The starting design is a 63-residue helical minibinder, modelled against a YfbM family protein from Sphingomonadales.

Target sequence: MGIAYCLIRTSPENVEVLRNRPKALAEFIFQEDGVYEEPAQGFLSRLFGRAPKVDTGPVPDRSDNDETDLDKAWHVIHYLLCGDTGRGEGPLALIGDDLHPIADLDLGLGKPNLISPDSVRAFAAAVSAMTIEQFLNRYVPDEMPLSEIYMGNVIERGDVDDIREYAVENFENLRQFAQEAASRGEAIITYYT

Starting binder: MEKEYTPIELVMKMDDFFDKYGVKSIVDTKKESRQFKLSFADPKKLKYAQNQFLKKEKEFEKR

Predicted complex (target, then binder):
């Protein structure tokens, strides 16, 4: 049982097609129909033959390669990048950013969040300028607020080197993914699962 | 109970608890994990899950 942080890069045009369409957004994210159920239509509406209003509009296509995830490392990475265990400010706070929902769709762990193309570009530029040594500047277990960090208890119990390597691997993936999205002028849709 | 957890806070505390006490997760598949978490969109199910978790946590702390 754990929380993975997932990222989908997509065009701003696709975002606008999905906006305010929770069924379409769920289908886009999971690449399958039936994950989201429209609110039930009332009994009297069905009795009088009125069909439920179901969103049947187009859903943009996407590749599996347009998605990645940071597994459970997302909160450690966020802390290392910005020094905050909550919502951060500035370009490096891409993980745990302010909420910018696309539609009224709750996946149980909150609504999918939108990172604009401008924010993606700023994040990509900031992380591209970082060395791994700089990324790890805040990875000092004796000084980290481990009780406020997801997986902080694992670090506290002595898995310091394993979690460091885990964070670096997932950060490198995030950096490459953000660079690709930025080069294409894309947005990123994030969600927890 | 003094605080109601958000869904993310609850799952983080459950994951930490399972790791700390070596308890195997009762959710075995990705689909079961997704369905369990999707249920937290219902505030009543979230509150029930939190109450059950807190009871189990207290039982382990007494040992």
């Amino acid at each position: 049982m754990g929380i993975a942080y997932c990222l989908i890069r997509t065009s701003p045009e696709n975002v606008e097609v999905l906006r305010n369409r929770p069924k379409a957004l769920a289908e886009f994210i999971f690449q399958e129909d039936g994950v989201y159920e429209e609110p039930a239509q009332g009994f009297l509406s069905r009795l009088f033959g009125r069909a439920p209003k179901v969103d049947t509009g187009p859903v943009p296509d996407r590749s599996d390669n347009d998605e990645t995830d940071l597994d459970k490392a997302w909160h450690v990475i966020h802390y290392l990048l910005c020094g905050d265990t909550g919502r951060g400010e500035g370009p490096l706070a891409l993980i745990g950013d302010d909420l910018h929902p696309i539609a009224d769709l709750d996946l149980g762990l909150g609504k999918p969040n939108l990172i604009s193309p401008d924010s993606v570009r700023a994040f990509a530029a900031a992380v591209s300028a970082m060395t791994i040594e700089q990324f790890l500047n805040r990875y000092v277990p004796d000084e980290m607020p481990l009780s406020e960090i997801y997986m902080g208890n694992v670090i506290e119990r002595g898995d310091v080197d394993d979690i460091r390597e885990y964070a670096v691997e997932n950060f490198e993936n995030l950096r490459q993914f953000a660079q690709e999205a930025a080069s294409r002028g894309e947005a990123i849709i994030t969600y927890y699962t | 109970m003094e605080k109601e957890y958000t869904p993310i806070e609850l799952v983080m505390k459950m994951d930490d608890f399972f790791d700390k006490y070596g308890v195997k997760s009762i959710v075995d598949t990705k689909k079961e994990s997704r369905q369990f978490k999707l249920s937290f969109a219902d505030p009543k199910k979230l509150k029930y899950a939190q109450n059950q978790f807190l009871k189990k946590e207290k039982e382990f702390e007494k040992r």

Every structure and binding outcome described here is computed, not measured.

The binder's first two helices rest on a site made largely of target loops, including the N-terminus. On the first helix, Pro7, Ile8, Val11 and Met12 cover a mostly nonpolar patch around target Met1, Ile3, Leu109 and Tyr150. Binder Asp15, Asp16 and Asp19 pair with target Lys72, Asn153 and Arg157, respectively. From the second helix, Arg34 forms a salt bridge with target Glu32, Lys37 hydrogen-bonds to the backbone of target Gly2, and Leu38, Phe40 and Ala41 line the target loop from Asp106 to Gly108.

Each step is compared with the working design, the best one so far.

## Step 1: Asp16Arg

Binder Asp16, on the first helix, touches and hydrogen-bonds to target Asn153. Reversing its charge is predicted to be tolerated, but brings no gain and is not kept. Arginine still touches Asn153 and hydrogen-bonds to the target backbone at Leu146, Ser147 and Ile149, which may simply offset the bond it gives up.

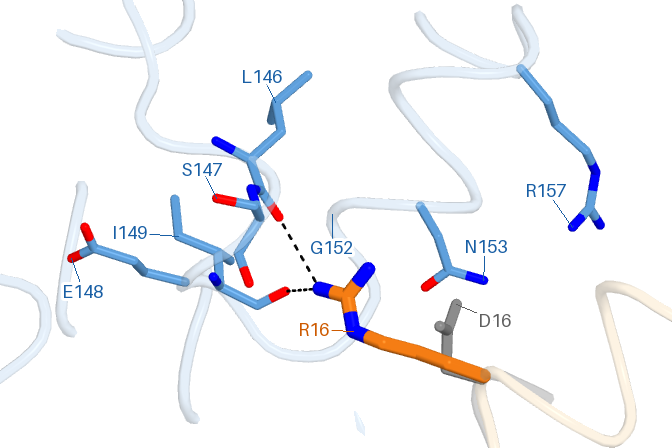
Asp16Arg, with the old side chain gray, the new one orange, and target residues including Leu146, Ser147, Ile149 and Asn153 blue. Here and below, any dashes link polar atoms that lie close in one sampled model; a bond that most other predictions lack is treated as absent in the text.

## Step 2: Val27Ile

Val27 sits in a binder loop, against target Met1. With isoleucine, computed binding is about the same, so valine stays. The larger side chain meets the same methionine, and its extra carbon apparently adds little.

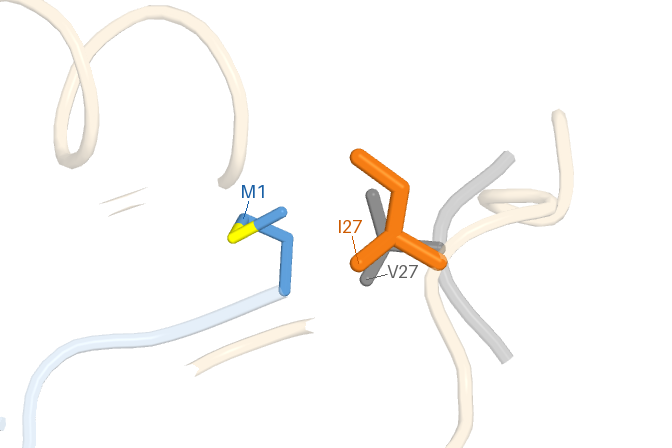
Val27Ile beside target Met1.

## Step 3: Met12Tyr

On the binder's first helix, Met12 lies against target Ile3 and Tyr150. Tyrosine ranks worse and is dropped. The variant cannot be placed reliably on the target, so its contacts are unknown. A rigid ring may fit poorly where a flexible chain could adapt.

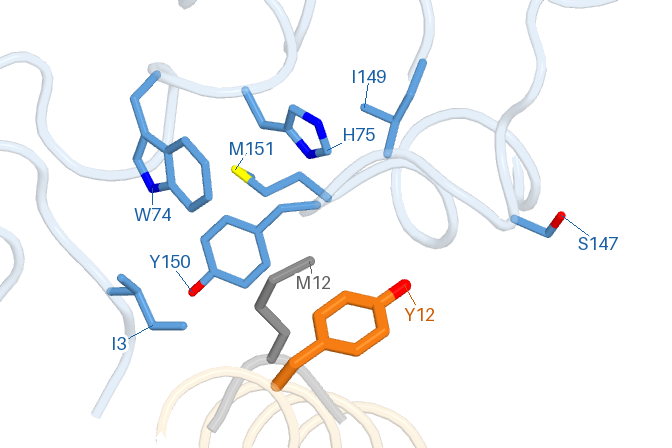
Met12Tyr with target residues including Ile3, Trp74 and Tyr150.

## Step 4: Ala41Thr

Binder Ala41, on the second helix, touches target Asp106. The swap leaves predicted affinity essentially unchanged, and alanine remains. Threonine touches the same residue without gaining a hydrogen bond, suggesting spare room but no partner for its hydroxyl.

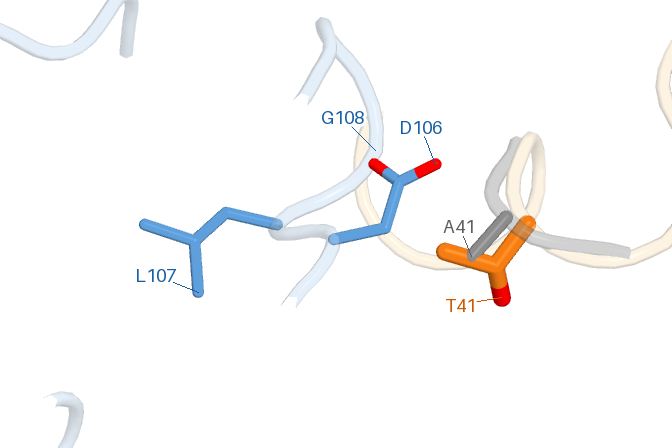
Ala41Thr alongside target Asp106, Leu107 and Gly108.

## Step 5: Phe18Glu

Phe18, late in the binder's first helix, rests its ring on target Met1. Computed binding goes up sharply with glutamate, and this variant becomes the working design.

Glu18 keeps contact with Met1 and hydrogen-bonds to its backbone. Binder Met14 now reaches Met1 too, and binder Asp16 gains a salt bridge with target Arg157. The benefit could come from the new bonds or from removing a bulky ring beside the target's N-terminus, and this swap alone cannot separate the two.

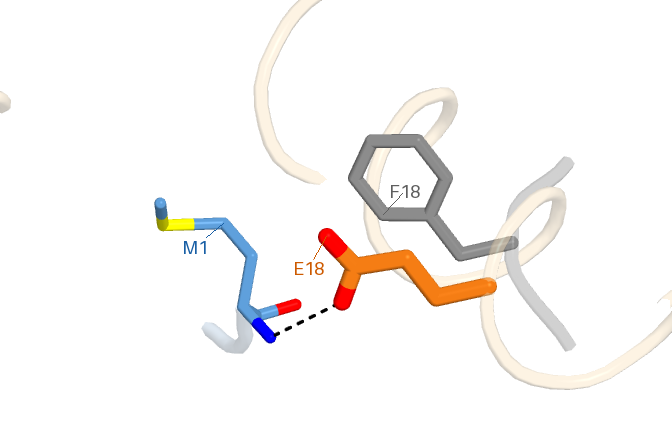
Phe18Glu next to target Met1.

## Step 6: Asp16Ser/Phe40Tyr

Binder Asp16 now engages target Asn153 and Arg157, while Phe40, on the binder's second helix, lies over target Gly108. Together the swaps are predicted to be severely damaging, and neither is kept.

Ser16 only grazes Asn153 and loses the salt bridge, whereas Tyr40 still covers Gly108. The lost polar contacts or the added ring hydroxyl could be responsible, but a paired change cannot show which.

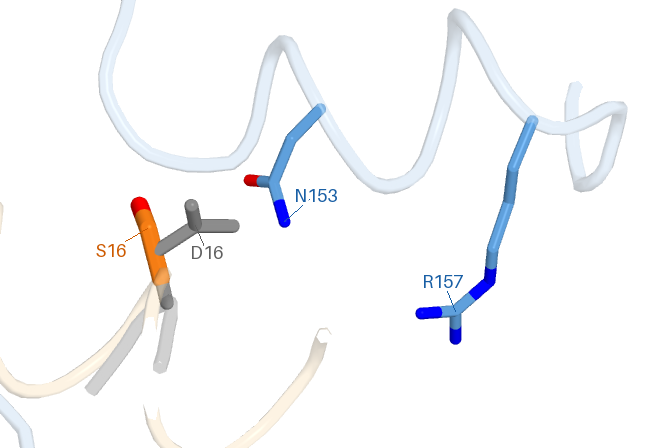
The Asp16Ser swap with target Asn153 and Arg157.

## Step 7: Asp15Asn

Binder Asp15 sits against target Met1 and Gly2, forms a salt bridge with Lys72 and hydrogen-bonds to Tyr150. Asparagine is expected to reduce affinity greatly, so aspartate stays. No dependable bound arrangement emerges for the variant. Because the two side chains are nearly the same size, the likely cause is loss of the negative charge facing Lys72.

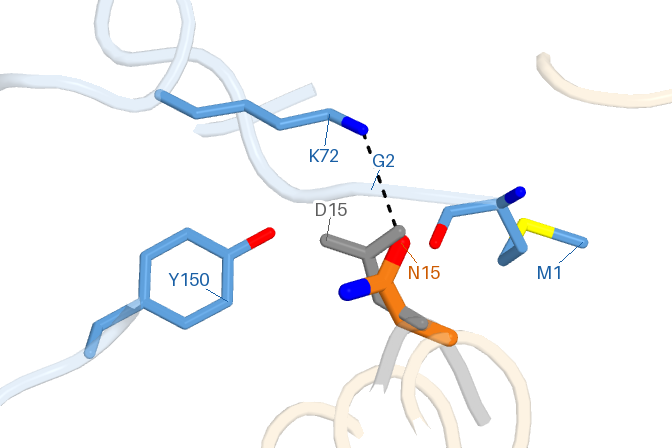
Asp15Asn among target Met1, Gly2, Lys72 and Tyr150.

## Step 8: Phe40Thr

The ring of binder Phe40 covers target Gly108, where the lack of a side chain leaves the backbone accessible. Threonine ranks far worse and is discarded.

It hydrogen-bonds to that backbone, while binder Asp16 loses its contacts with target Asn153 and Arg157, hinting at a shifted fit. Threonine is short, polar and branched near the backbone, so it may both cover the loop poorly and weaken its own helix. A new hydrogen bond need not mean a better design.

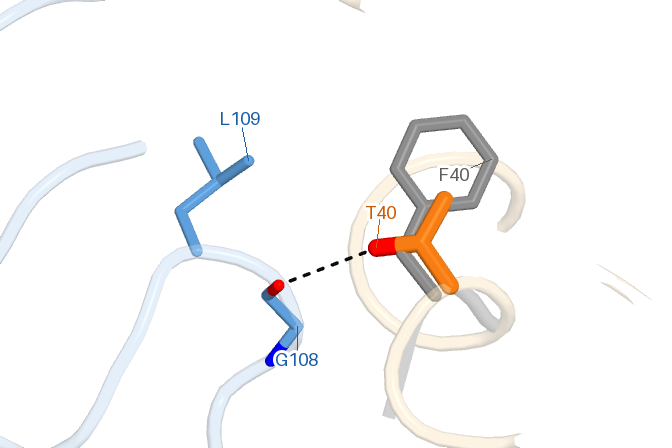
Phe40Thr beside target Gly108 and Leu109.

## Step 9: Ile8Met/Phe40Leu

Binder Ile8 nestles among target Ile3, Leu109 and Tyr192, and binder Phe40 still covers Gly108. This pair is predicted to be advantageous, and both swaps enter the working design.

Met8 keeps those neighbours and also reaches target Trp74, while Leu40 only brushes Gly108. A longer, flexible chain plausibly fills the nonpolar patch better, and leucine suits a helix better than threonine does. Neither swap is tested alone, so the credit belongs to the pair.

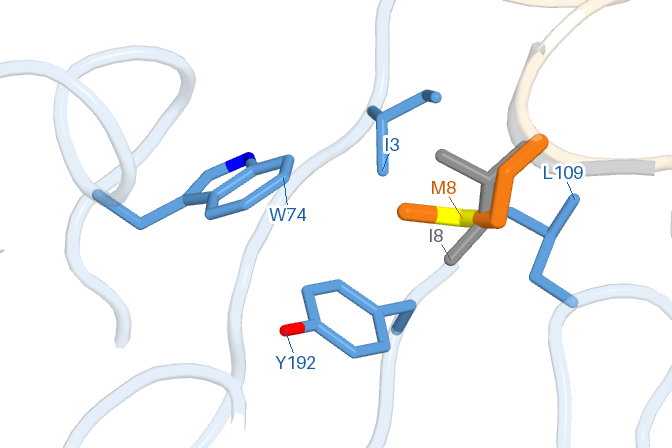
The Ile8Met swap amid target Ile3, Trp74, Leu109 and Tyr192.

## Step 10: Phe60Tyr

Phe60, on the binder's third helix, has no lasting contact with the target. The swap is predicted to be neutral and is not carried forward. Tyrosine also stays clear of the interface, which probably explains the result.

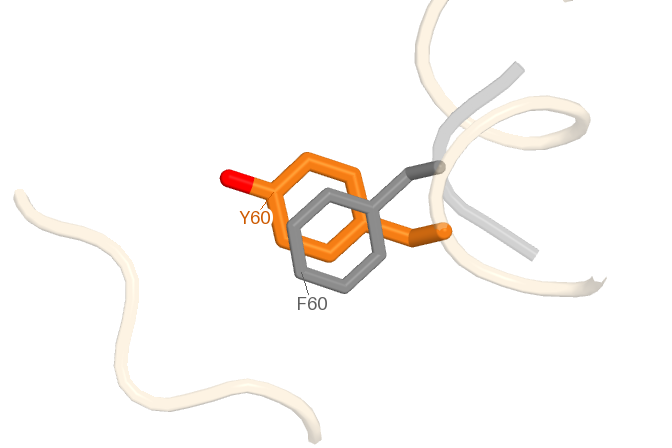
Phe60Tyr, with no target residue near enough to draw.

## Step 11: Asp16Glu

Binder Asp16 hydrogen-bonds to target Asn153 and pairs with Arg157. Lengthening it leaves computed binding about level, and aspartate is retained. Glutamate touches Asn153 but makes neither polar interaction. Those bonds therefore seem dispensable here, which cautions against blaming their loss alone for steps 6 and 8.

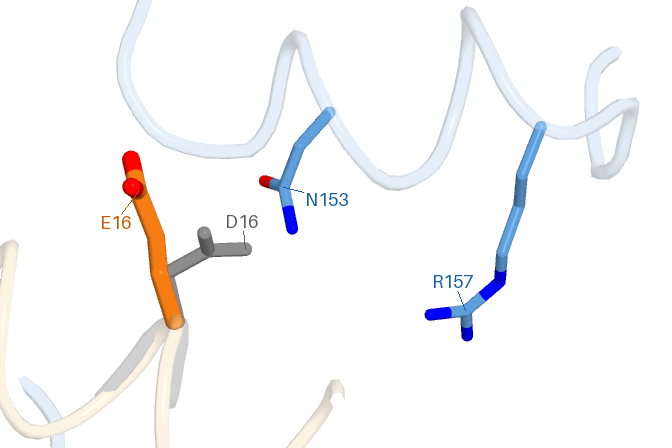
Asp16Glu facing target Asn153 and Arg157.

## Step 12: Glu18Ala

Binder Glu18 hydrogen-bonds to the backbone of target Met1. Trimming it to alanine is predicted to be tolerated, though the working design keeps glutamate. Ala18 makes no persistent target contact, and binder Met14 also leaves Met1. This suggests that step 5 owes more to removing phenylalanine than to adding a hydrogen bond.

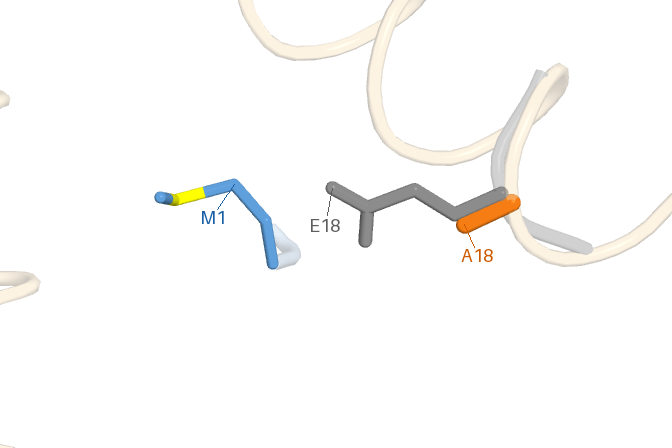
Glu18Ala near target Met1.

## Step 13: Glu18Asp

This swap keeps the charge of binder Glu18 but shortens its reach toward the backbone of target Met1. The variant ranks about equal and is not adopted. Aspartate only skims Met1, and binder Val11 and Met14 lose touch with it. Again, the hydrogen bond appears optional.

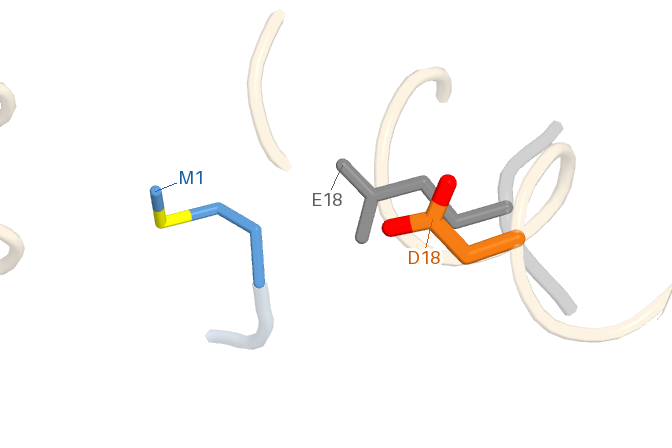
Glu18Asp with target Met1.

## Step 14: Gly22Lys

Gly22 lies in the loop after the binder's first helix and has no regular target partner. Lysine is expected to enhance affinity, and it joins the working design.

Lys22 has no regular partner either, but binder Ile26 and Lys37 now rest against target Met1. The effect is probably indirect: replacing a flexible glycine may settle the loop into a shape that fits around the N-terminus.

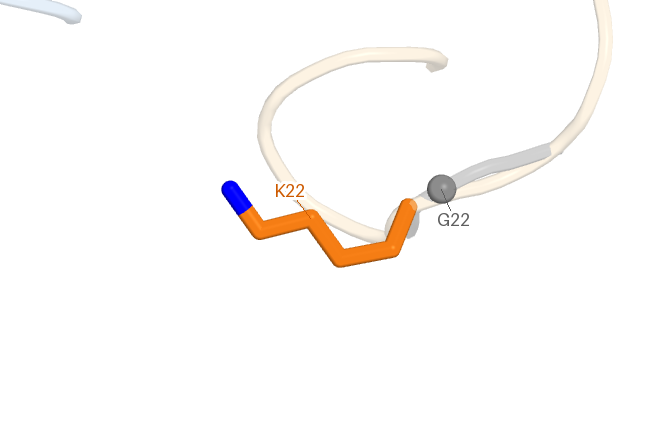
Gly22Lys, with no target residue close enough to show.

## Step 15: Lys20Asp

In the working design, Lys20 near the end of the first helix leans on target Arg157. Computed binding goes down with aspartate, so lysine stays.

Asp20 hydrogen-bonds to target Asn153 instead, while binder Asp16 loses its bonds to Asn153 and Arg157. An acid might seem a natural partner for arginine, but this one forms no salt bridge, and it may be too short to replace lysine's packing.

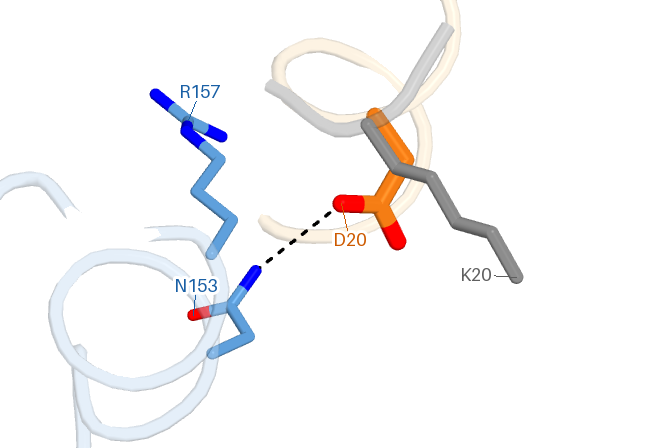
Lys20Asp near target Asn153 and Arg157.

## Step 16: Met12Gln

Binder Met12 now touches target Ile3, Trp74 and Tyr150. Glutamine makes little difference to predicted affinity and is not kept. It retains Ile3 and Tyr150 but loses Trp74. Set beside tyrosine in step 3, this suggests that a slim, flexible shape matters more here than being strictly nonpolar.

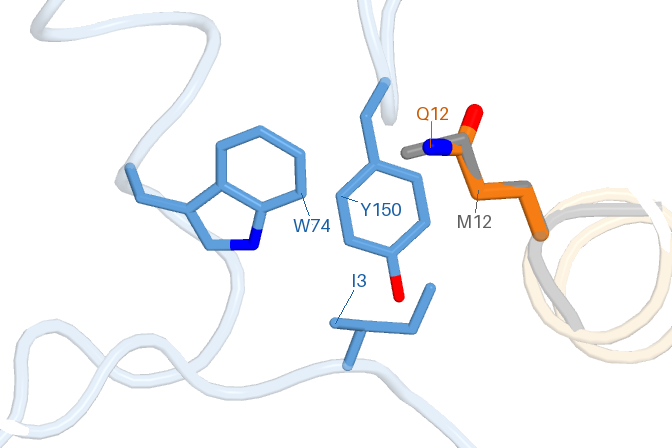
Met12Gln with target Ile3, Trp74 and Tyr150.

## Step 17: Lys20Ala

Alanine removes both the charge of binder Lys20 and most of the chain that meets target Arg157. The variant ranks far worse and is set aside.

Its placement on the target is uncertain, so contacts cannot explain the drop. Since neutral alanine and acidic aspartate both fare poorly, lysine itself seems to contribute, perhaps through its length or by balancing the binder's nearby acids.

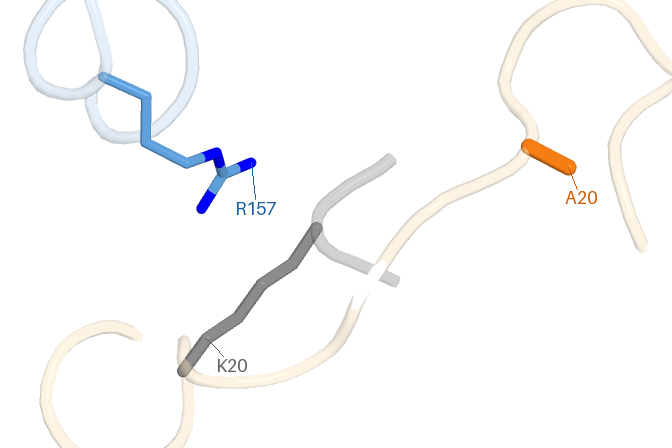
Lys20Ala laid onto the earlier design's pose, beside target Arg157.

## Step 18: Leu38Phe

Leu38, on the binder's second helix, contacts target Leu107. Phenylalanine is predicted to be damaging, and leucine remains.

The ring touches target Phe30 and Leu105 through Leu107, and new polar contacts appear, including a backbone hydrogen bond with Leu107. However, binder Met8 and Met12 lose target Trp74, and binder Asp15 no longer packs against target Tyr150. The larger residue may tilt the binder toward its second helix at the expense of the first.

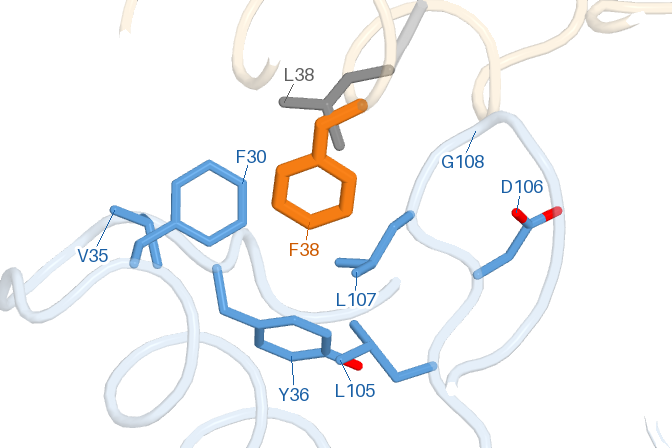
Leu38Phe with target residues including Phe30, Leu105, Asp106 and Leu107.

## The final design and what the target wants

The best design overall carries Ile8Met/Phe18Glu/Gly22Lys/Phe40Leu. It ranks far better than the start, and its interface is predicted with confidence.

Final binder: MEKEYTPMELVMKMDDFEDKYKVKSIVDTKKESRQFKLSLADPKKLKYAQNQFLKKEKEFEKR

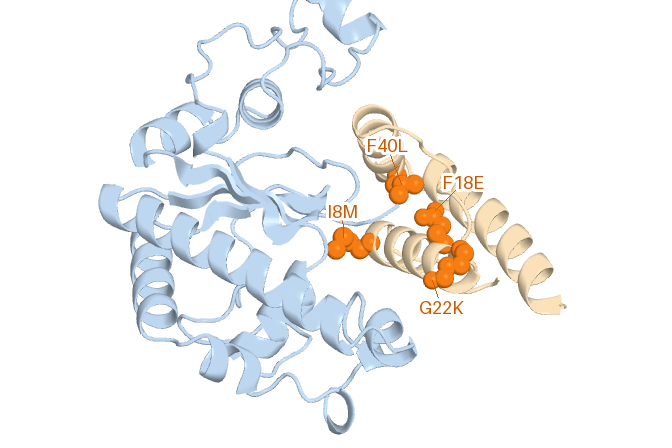
The whole final complex, with the target pale blue, the binder pale orange and side chains that differ from the start as orange spheres.

The predictions favor flexible side chains at binder positions 8 and 12, against target Ile3, Trp74 and their neighbours. Methionine serves at both, and position 12 accepts glutamine but disfavors tyrosine. They also favor a negative charge at position 15, facing target Lys72, and lysine at position 20, against target Arg157.

Target Met1 is a hub, surrounded by binder Val11, Asp15, Glu18, Ile26, Val27, Phe36 and Lys37. Here the predictions prefer glutamate, aspartate or alanine to phenylalanine at position 18, and lysine to glycine at loop position 22. Along the target's Asp106 to Gly108 loop, they favor leucine at binder position 38 and accept it at 40, at least alongside Met8. Binder positions 16, 27 and 41 allow some variation, while Asp19, Arg34 and Lys37 make polar contacts whose importance is untested.

The changes to avoid, by these predictions, are neutralizing binder Asp15, shortening Lys20, placing threonine at 40, combining Ser16 with Tyr40, and putting aromatic rings at 12, 18 or 38, even where a ring adds contacts.